Researcher: The target is a bacterial antibiotic biosynthesis monooxygenase. Its site combines an exposed strand edge, a hydrophobic groove and a charged rim, so a binder has to satisfy backbone hydrogen bonds and cover nonpolar surface without stranding charges.

The target sequence is MNDSNIDADTGWPERYYAVIFTAQRSLSGEDMYEITANRMVTLAQQQPGFLGVESVRGDDGIGITVSYWTDRDAIAQWRGHAEHMVAQAMGRQEFYDWYRIRIAEVVSERAFMSDNIVESHTAD

The starting minibinder, 63 residues long, is EINYFRYFGKGGSSLSSEEFFKEFMKILEELKEEAIKRGKSPEETRDVVAQALDFYLAFNPPQ

In silico complex, binder last:
């Protein structure tokens, strides 16, 4: 089992789903971002159908987080009153100027990696 | 100036909805403790919680 699990998108289903979360919030210290993201990935890995996540954040407070799933049913929804109440109490009004969420089906994909990077990752 | 994070790879287990929420709350407490250890103010600690919430909402969008 040494076929590369390459970050270049190989091995995903031909069709999959994306949850696209876009938001504006204020930034503070950035040294915790990667720690926080890694901890949240351990949680997402506990959901069947999770494929991955990408996130970017600029120093102006705008960020985009996209999660990827094998099918629509794999995407967790607000399932309990308590989970919804926690999100409302903790976050929206205190942390965001605005956000938007879109759920999309990805019907095709194409990728490119430079020759320097592709050659280093394809050796077996 | 720009922070980028990515993770691509399958998980190996599943949690019930109740277990998922309990694990999220556990992660929040651990992140708050780490922020305190790093000397973060209460305001900075709230921003760490908001960072976790970005991912949580991307994983569990509102209906």
């Amino acid at each position: 089992m040494n076929d590369s699990n390459i970050d270049a998108d190989t091995g995903w289903p031909e069709r999959y789903y994306a949850v696209i979360f876009t938001a504006q919030r204020s930034l503070s210290g950035e040294d915790m971002y990667e720690i926080t993201a890694n901890r949240m990935v351990t949680l997402a890995q506990q959901q069947p159908g999770f494929l991955g996540v990408e996130s970017v954040r600029g120093d102006d407070g705008i960020g985009i987080t996209v999660s990827y799933w094998t099918d629509r049913d794999a995407i967790a929804q607000w399932r309990g009153h308590a989970e919804h109440m926690v999100a409302q109490a903790m976050g929206r009004q205190e942390f965001y100027d605005w956000y938007r969420i879109r759920i999309a089906e990805v019907v095709s994909e194409r990728a490119f990696m430079s020759d320097n990077i592709v050659e280093s990752h394809t050796a077996d | 100036e720009i922070n980028y994070f990515r993770y691509f790879g399958k998980g190996g287990s599943s949690l019930s909805s109740e277990e998922f929420f309990k694990e999220f709350m556990k992660i929040l407490e651990e992140l708050k403790e780490e922020a305190i250890k790093r000397g973060k103010s209460p305001e900075e600690t709230r921003d760490v919680v908001a960072q976790a919430l970005d991912f949580y909402l991307a994983f569990n969008p509102p209906q």

Modeller: All structures and binding effects here are computed, not measured. The binder's strand pairs with the target's around target Val53 to Arg57. Its first helix lies along the target helix bearing Arg39 and Leu43, and its second fills the groove between target Met40 and Tyr96.

Researcher: With that design as the parent, does p.Gln63His weaken or strengthen binding?

Modeller: Neither; predicted binding is steady. The binder's terminal Gln63 rests against target Gln77, whereas histidine only grazes target Gly80. That terminal contact seems to contribute little, and the parent stays.

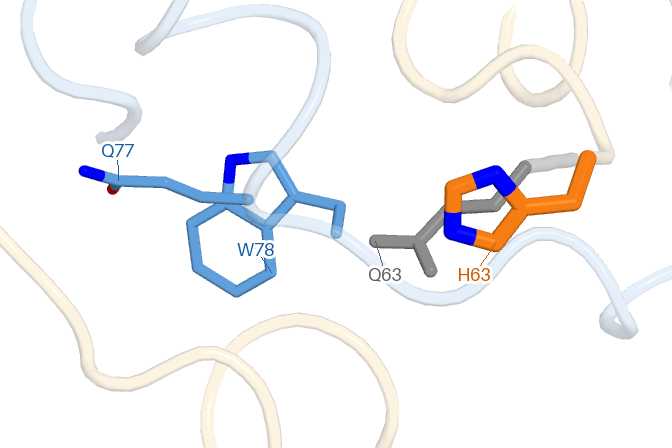
The p.Gln63His mutation near target Gln77 and Trp78, with the old side chain gray, the new one orange and target residues blue. Only one of the repeated predictions is pictured each time, with dashes for its possible hydrogen bonds; a bond that most other predictions lack is treated as absent in the text.

Researcher: Is the variant with p.Gln51Arg and p.Asp54Glu a gain, a loss or neutral?

Modeller: Neutral in the prediction, so neither is kept. Both sit in the second helix. Arginine retains glutamine's contacts with target Tyr33 and Thr36 but brings positive charge close to target Arg25 and Arg57. Glutamate preserves aspartate's salt bridge to target Arg25, while losing the side-chain hydrogen bond to target Tyr96. These apparent drawbacks may be offset by small shifts elsewhere.

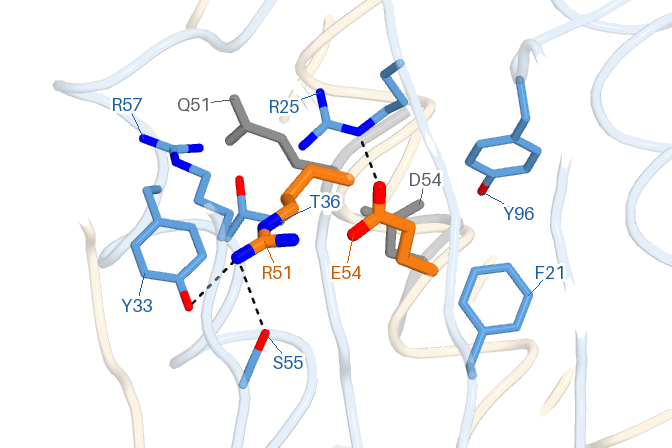
The p.Gln51Arg and p.Asp54Glu mutations among target Arg25, Tyr33, Arg57 and Tyr96.

Researcher: Does p.Asp47Ala improve recognition of the target?

Modeller: Yes, predicted recognition improves, and this variant becomes the parent. Aspartate, early in the second helix, lies against target Ser28; alanine just brushes target Arg25, Ser28 and Gly29. No new bond explains the gain. Plausibly it helps to remove a carboxylate beside a target loop that already carries Glu30 and Asp31, and alanine also suits a helix.

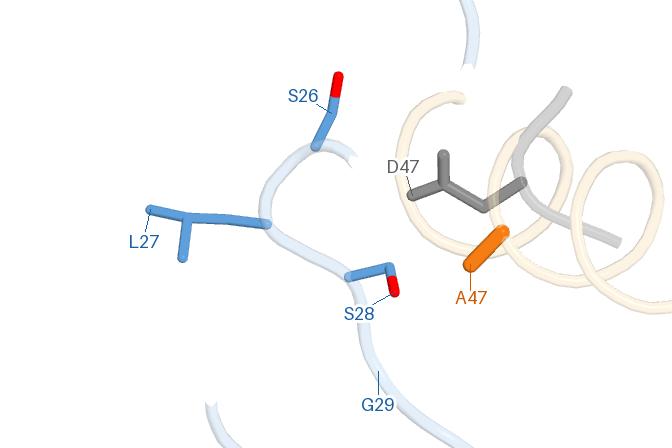
The p.Asp47Ala mutation beside the target loop from Ser26 to Gly29.

Researcher: Would p.Ala58Gly with p.Pro62Phe be worth keeping?

Modeller: No, predicted binding declines sharply. At the end of the second helix, glycine keeps the backbone hydrogen bond to target Ser67 but lacks the methyl group that meets target Thr65. In the tail, phenylalanine hardly reaches target Ile101, which proline sits against. Binder Phe55 also loses target Thr65. Both mutations free the backbone and could loosen this end of the binder, but their effects cannot be separated.

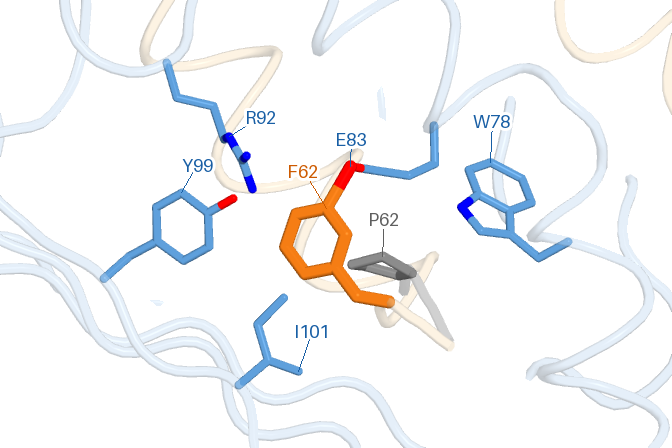
The p.Pro62Phe mutation near target Tyr99 and Ile101.

Researcher: Do p.Phe5Leu and p.Leu53His together weaken or strengthen binding?

Modeller: Neither, by the prediction, and the parent stands. On the strand, leucine keeps target Ala37 and meets target Tyr33, but gives up phenylalanine's contacts with target Asn38 and Val41. In the second helix, histidine still lies against target Met90 and Phe95, and swaps packing for a hydrogen bond at target Tyr96. Each replacement seems to cover enough of the old surface.

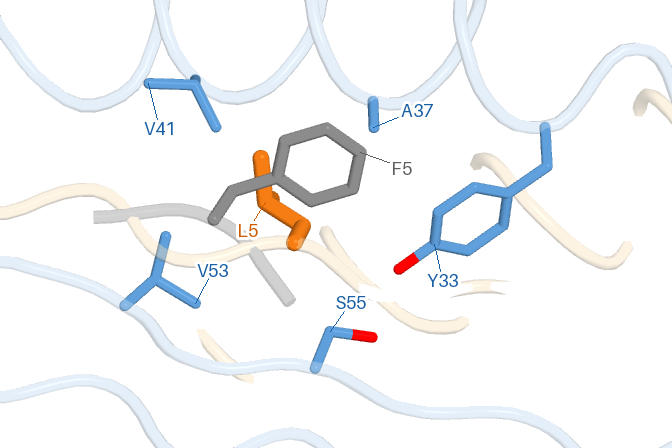
The p.Phe5Leu mutation near target Tyr33, Ala37 and Val41, with the old binder laid onto the new pose.

Researcher: How would you label p.Gln51Thr with p.Leu57Tyr: gain, loss or neutral?

Modeller: A predicted gain, and both enter the parent. Glutamine hydrogen-bonds to the backbone of target Tyr33. Threonine instead bonds to target Arg25, Asp31 and Arg57, while staying against target Tyr33 and Thr36. A compact hydroxyl side chain can both donate and accept, which may suit this cluster of mixed charges. Further along the helix, tyrosine keeps leucine's contacts with target Phe21 and Tyr96, though not Tyr99 in this model. The credit belongs to the pair.

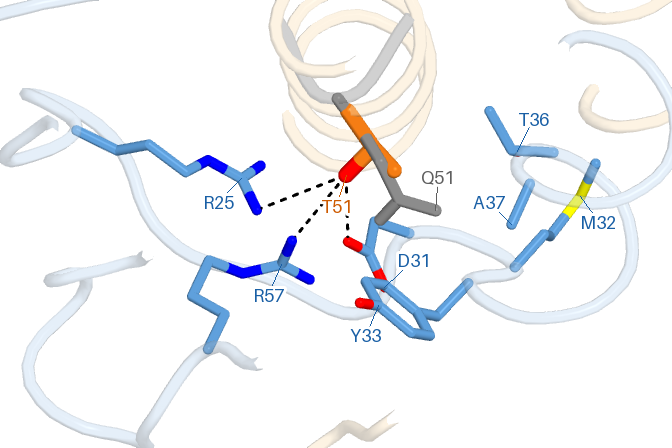
The p.Gln51Thr mutation among target Arg25, Asp31, Tyr33, Thr36 and Arg57.

Researcher: Does p.Phe8Tyr give better recognition?

Modeller: No; predicted recognition is unaffected, and the parent is unchanged. Either ring on the binder's strand lies against target Trp12, and tyrosine adds a hydrogen bond to target Glu54. That bond may merely replace ones both groups would make with water.

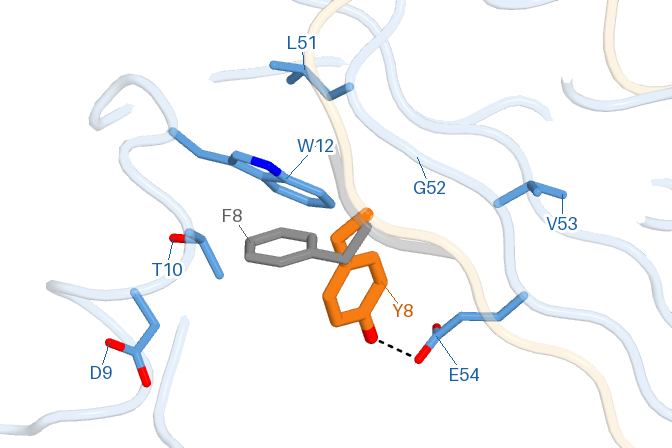
The p.Phe8Tyr mutation near target Trp12 and Glu54.

Researcher: If p.Arg6Phe and p.Glu44Lys were adopted, would they be worth keeping?

Modeller: Not especially; predicted binding barely changes, so they are dropped. Phenylalanine on the strand leans on target Glu54, as arginine does. At the start of the second helix, lysine moves the contact from target Gly29 and Glu30 to Asp31. Binder Lys40 gains a salt bridge to that aspartate, but the first helix loses some packing, perhaps cancelling any benefit.

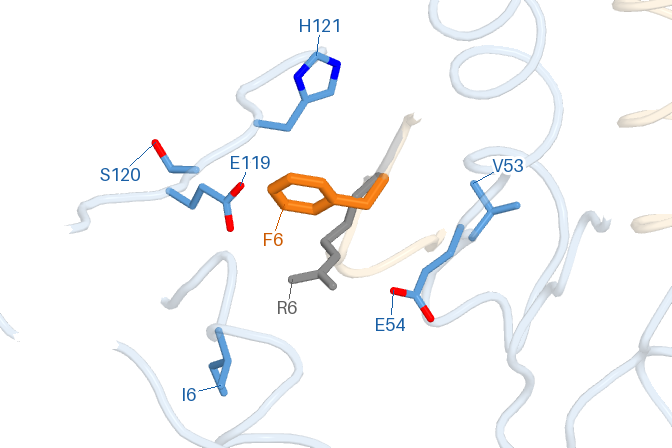
The p.Arg6Phe mutation near target Ile6 and Glu54.

Researcher: Does combining p.Glu1Ser and p.Ser13Gly weaken or strengthen binding?

Modeller: It strengthens predicted binding, giving a new parent. Binder Glu1 puts a negative charge beside target Asp59. Serine removes it, keeps the backbone bonds and adds a side-chain hydrogen bond to that aspartate. In the loop after the strand, Ser13 skims target Pro48, while glycine skims the stretch from target Gln45 to Pro48, and binder Ser14 gains a backbone bond to target Gln46. Relieved repulsion and a more pliable loop are both plausible causes.

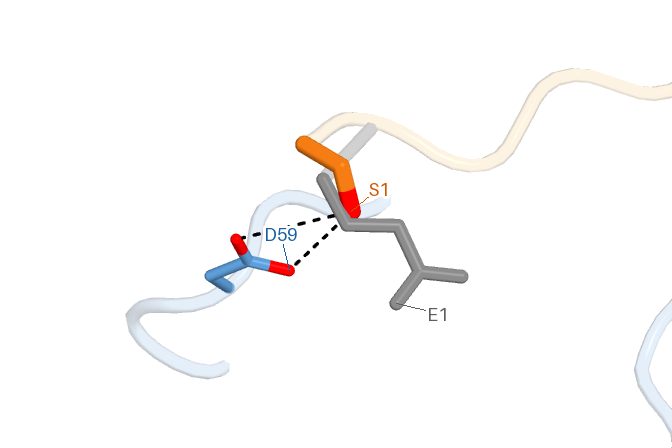
The p.Glu1Ser mutation beside target Asp59.

Researcher: Gain, loss or neutral for p.Glu30Asp with p.Glu34Leu?

Modeller: Neutral, as modelled, so the parent stays. Both are in the first helix. The shorter aspartate loses glutamate's salt bridge to target Arg39, while leucine keeps target Met32 and adds Ile35. Extra hydrophobic contact may compensate, or the bridge may be worth little.

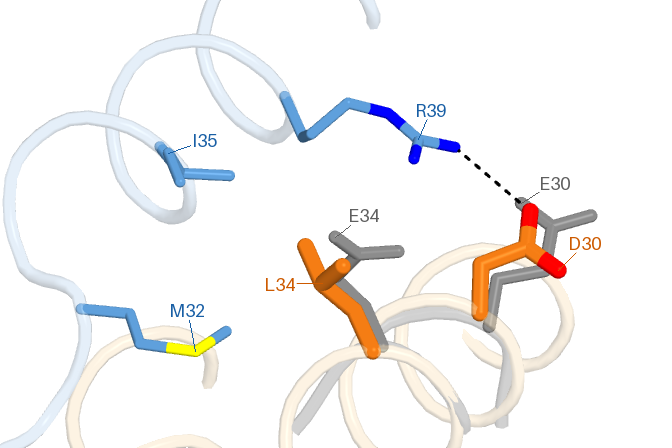
The p.Glu30Asp and p.Glu34Leu mutations near target Met32, Ile35 and Arg39.

Researcher: Do p.Ala47Asp and p.Tyr57Phe improve recognition?

Modeller: No, predicted recognition worsens, and both are discarded. Aspartate keeps the backbone bond to target Arg25 but contacts target Leu27 in place of Asp31. In this parent, binder Tyr57 hydrogen-bonds to the backbone of target Ala87 and reaches target Tyr99; phenylalanine loses both, though it picks up target Gln88. The decline fits the earlier preference for alanine over aspartate, so it does not establish what the hydroxyl is worth.

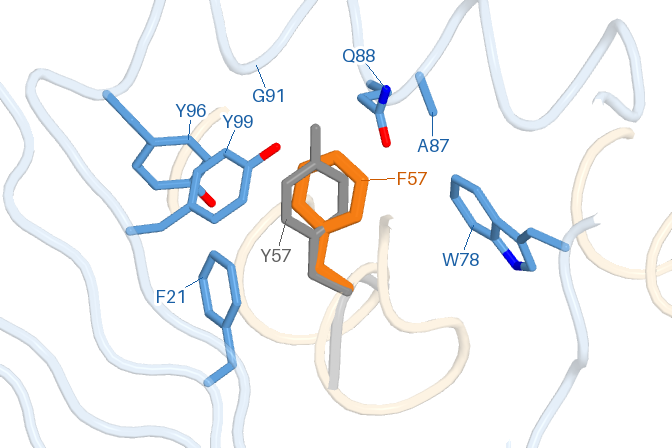
The p.Tyr57Phe mutation among target Phe21, Ala87, Gln88, Tyr96 and Tyr99.

Researcher: Would p.Phe21Ser with p.Pro61Asp be worth adopting?

Modeller: Not especially; computed binding hardly moves, and neither is carried forward. Serine in the first helix gives up the ring's contacts with target Trp78, Glu83 and Val86. In the tail, aspartate loses proline's contacts with target Val19 and Ile101, but forms a salt bridge to target Arg72 and backbone bonds to target Ala76 and Trp78. Those polar interactions may repay the lost packing.

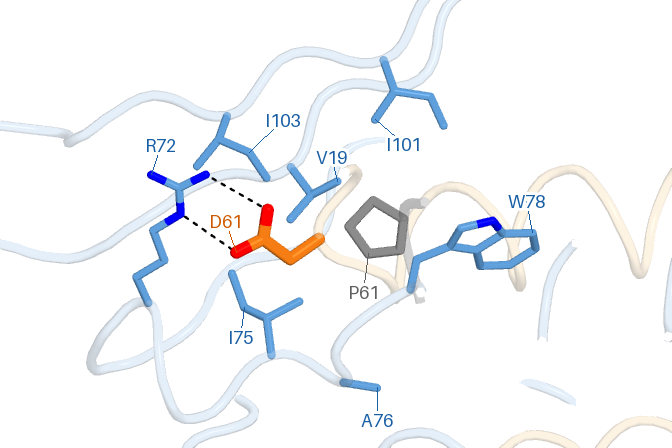
The p.Pro61Asp mutation near target Arg72, Ile75, Ala76 and Trp78.

Researcher: Do p.Tyr7Asn and p.Leu28Glu weaken or strengthen binding?

Modeller: Neither; the prediction is level, and the parent remains. Asparagine on the strand loses the ring's contact with target Phe50, yet keeps target Val41, the hydrogen bond to target Gln45 and the backbone pairing with target Val53. In the first helix, Leu28 scarcely meets target Met90 and glutamate makes no lasting contact, so there is probably little to lose there.

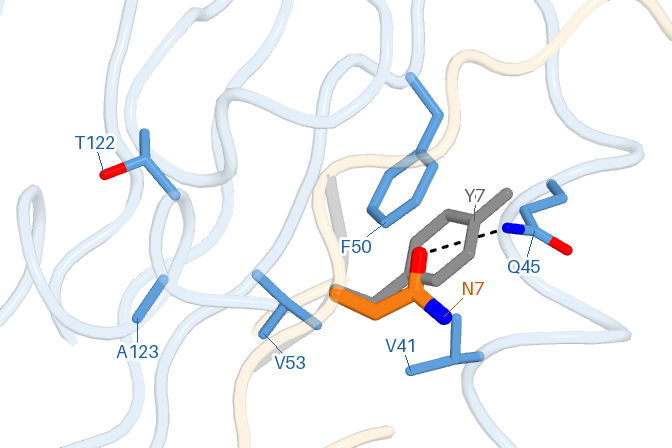
The p.Tyr7Asn mutation near target Val41, Gln45, Phe50 and Val53.

Researcher: Which label fits p.Ser17Val: gain, loss or neutral?

Modeller: Neutral in the model, so it is left out. At the start of the first helix, serine hydrogen-bonds to the backbone of target Gln77, whereas valine rests against target Trp78. It looks like an even trade of polar for nonpolar contact.

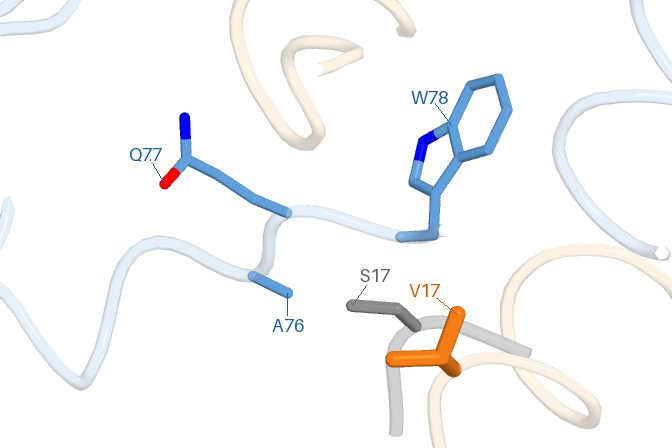
The p.Ser17Val mutation beside target Ala76, Gln77 and Trp78.

Researcher: Does p.Ser17Val improve recognition when joined by p.Tyr4Asn?

Modeller: No; predicted recognition is much the same, and the parent stays. Valine again gives up serine's bond, now meeting target Ala76 and Trp78. Asparagine on the strand keeps target Val56 but loses tyrosine's hydrogen bond to target Glu54, which forms a salt bridge with binder Arg6 instead. Since valine alone is neutral, this tyrosine appears replaceable.

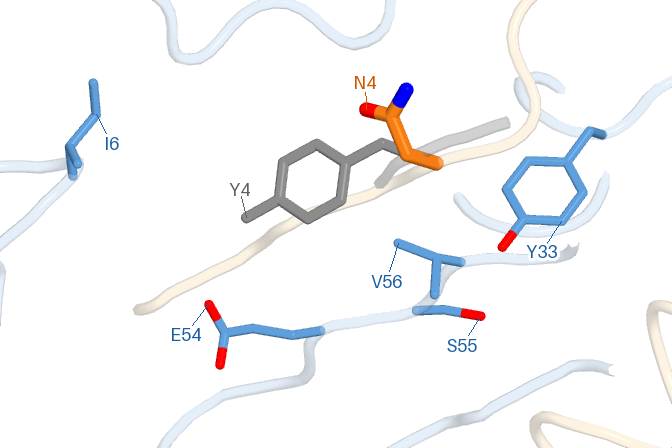
The p.Tyr4Asn mutation near target Glu54 and Val56.

Researcher: Would p.Gln63Asp be worth keeping?

Modeller: Not especially; predicted binding barely shifts. The terminal glutamine's hydrogen bond and packing with target Gln77 give way to a salt bridge with target Arg79. As with histidine, changing this presumably mobile end makes little difference.

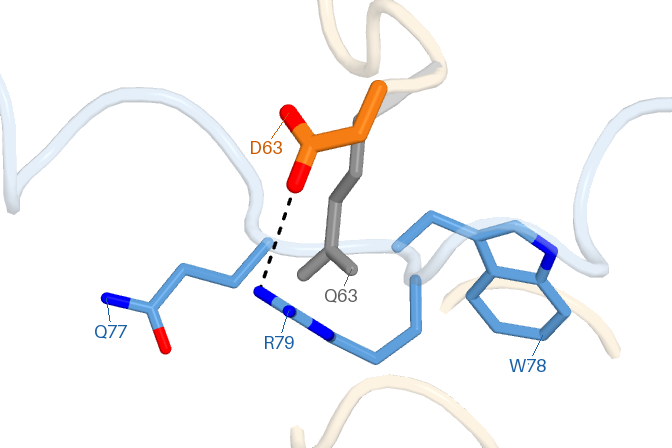
The p.Gln63Asp mutation near target Gln77 and Arg79.

Researcher: Which design comes out best overall?

Modeller: The parent carrying p.Glu1Ser, p.Ser13Gly, p.Asp47Ala, p.Gln51Thr and p.Leu57Tyr. Its predicted binding is far better than the starting design's, and its interface is modelled with confidence.

Its sequence is SINYFRYFGKGGGSLSSEEFFKEFMKILEELKEEAIKRGKSPEETRAVVATALDFYYAFNPPQ

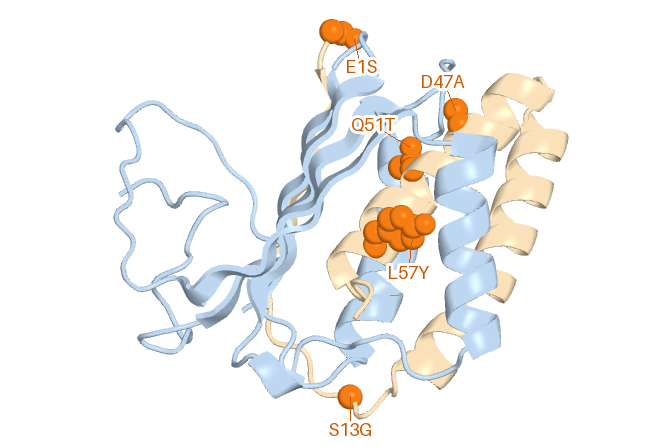
The whole final complex, with the target pale blue, the binder pale orange and side chains that differ from the start shown as orange spheres.

Researcher: What does this target want from a binder?

Modeller: The predictions favor a strand paired with the target's edge through the backbone of binder positions 3, 5 and 7, with some freedom in its side chains. They favor a hydrophobic helix in the groove, where binder Phe55 and Phe59 meet target Met40 and Val53, although neither phenylalanine is varied here.

Near the charged rim, they favor small, uncharged binder residues: alanine at 47, threonine at 51 alongside tyrosine at 57, and serine at 1 alongside glycine at 13. Only the alanine is supported on its own. They disfavor aspartate at 47, possibly glutamate at 1, and replacing binder Ala58 and Pro62 together with glycine and phenylalanine. Extra hydrogen bonds or salt bridges at the periphery bring no clear predicted benefit.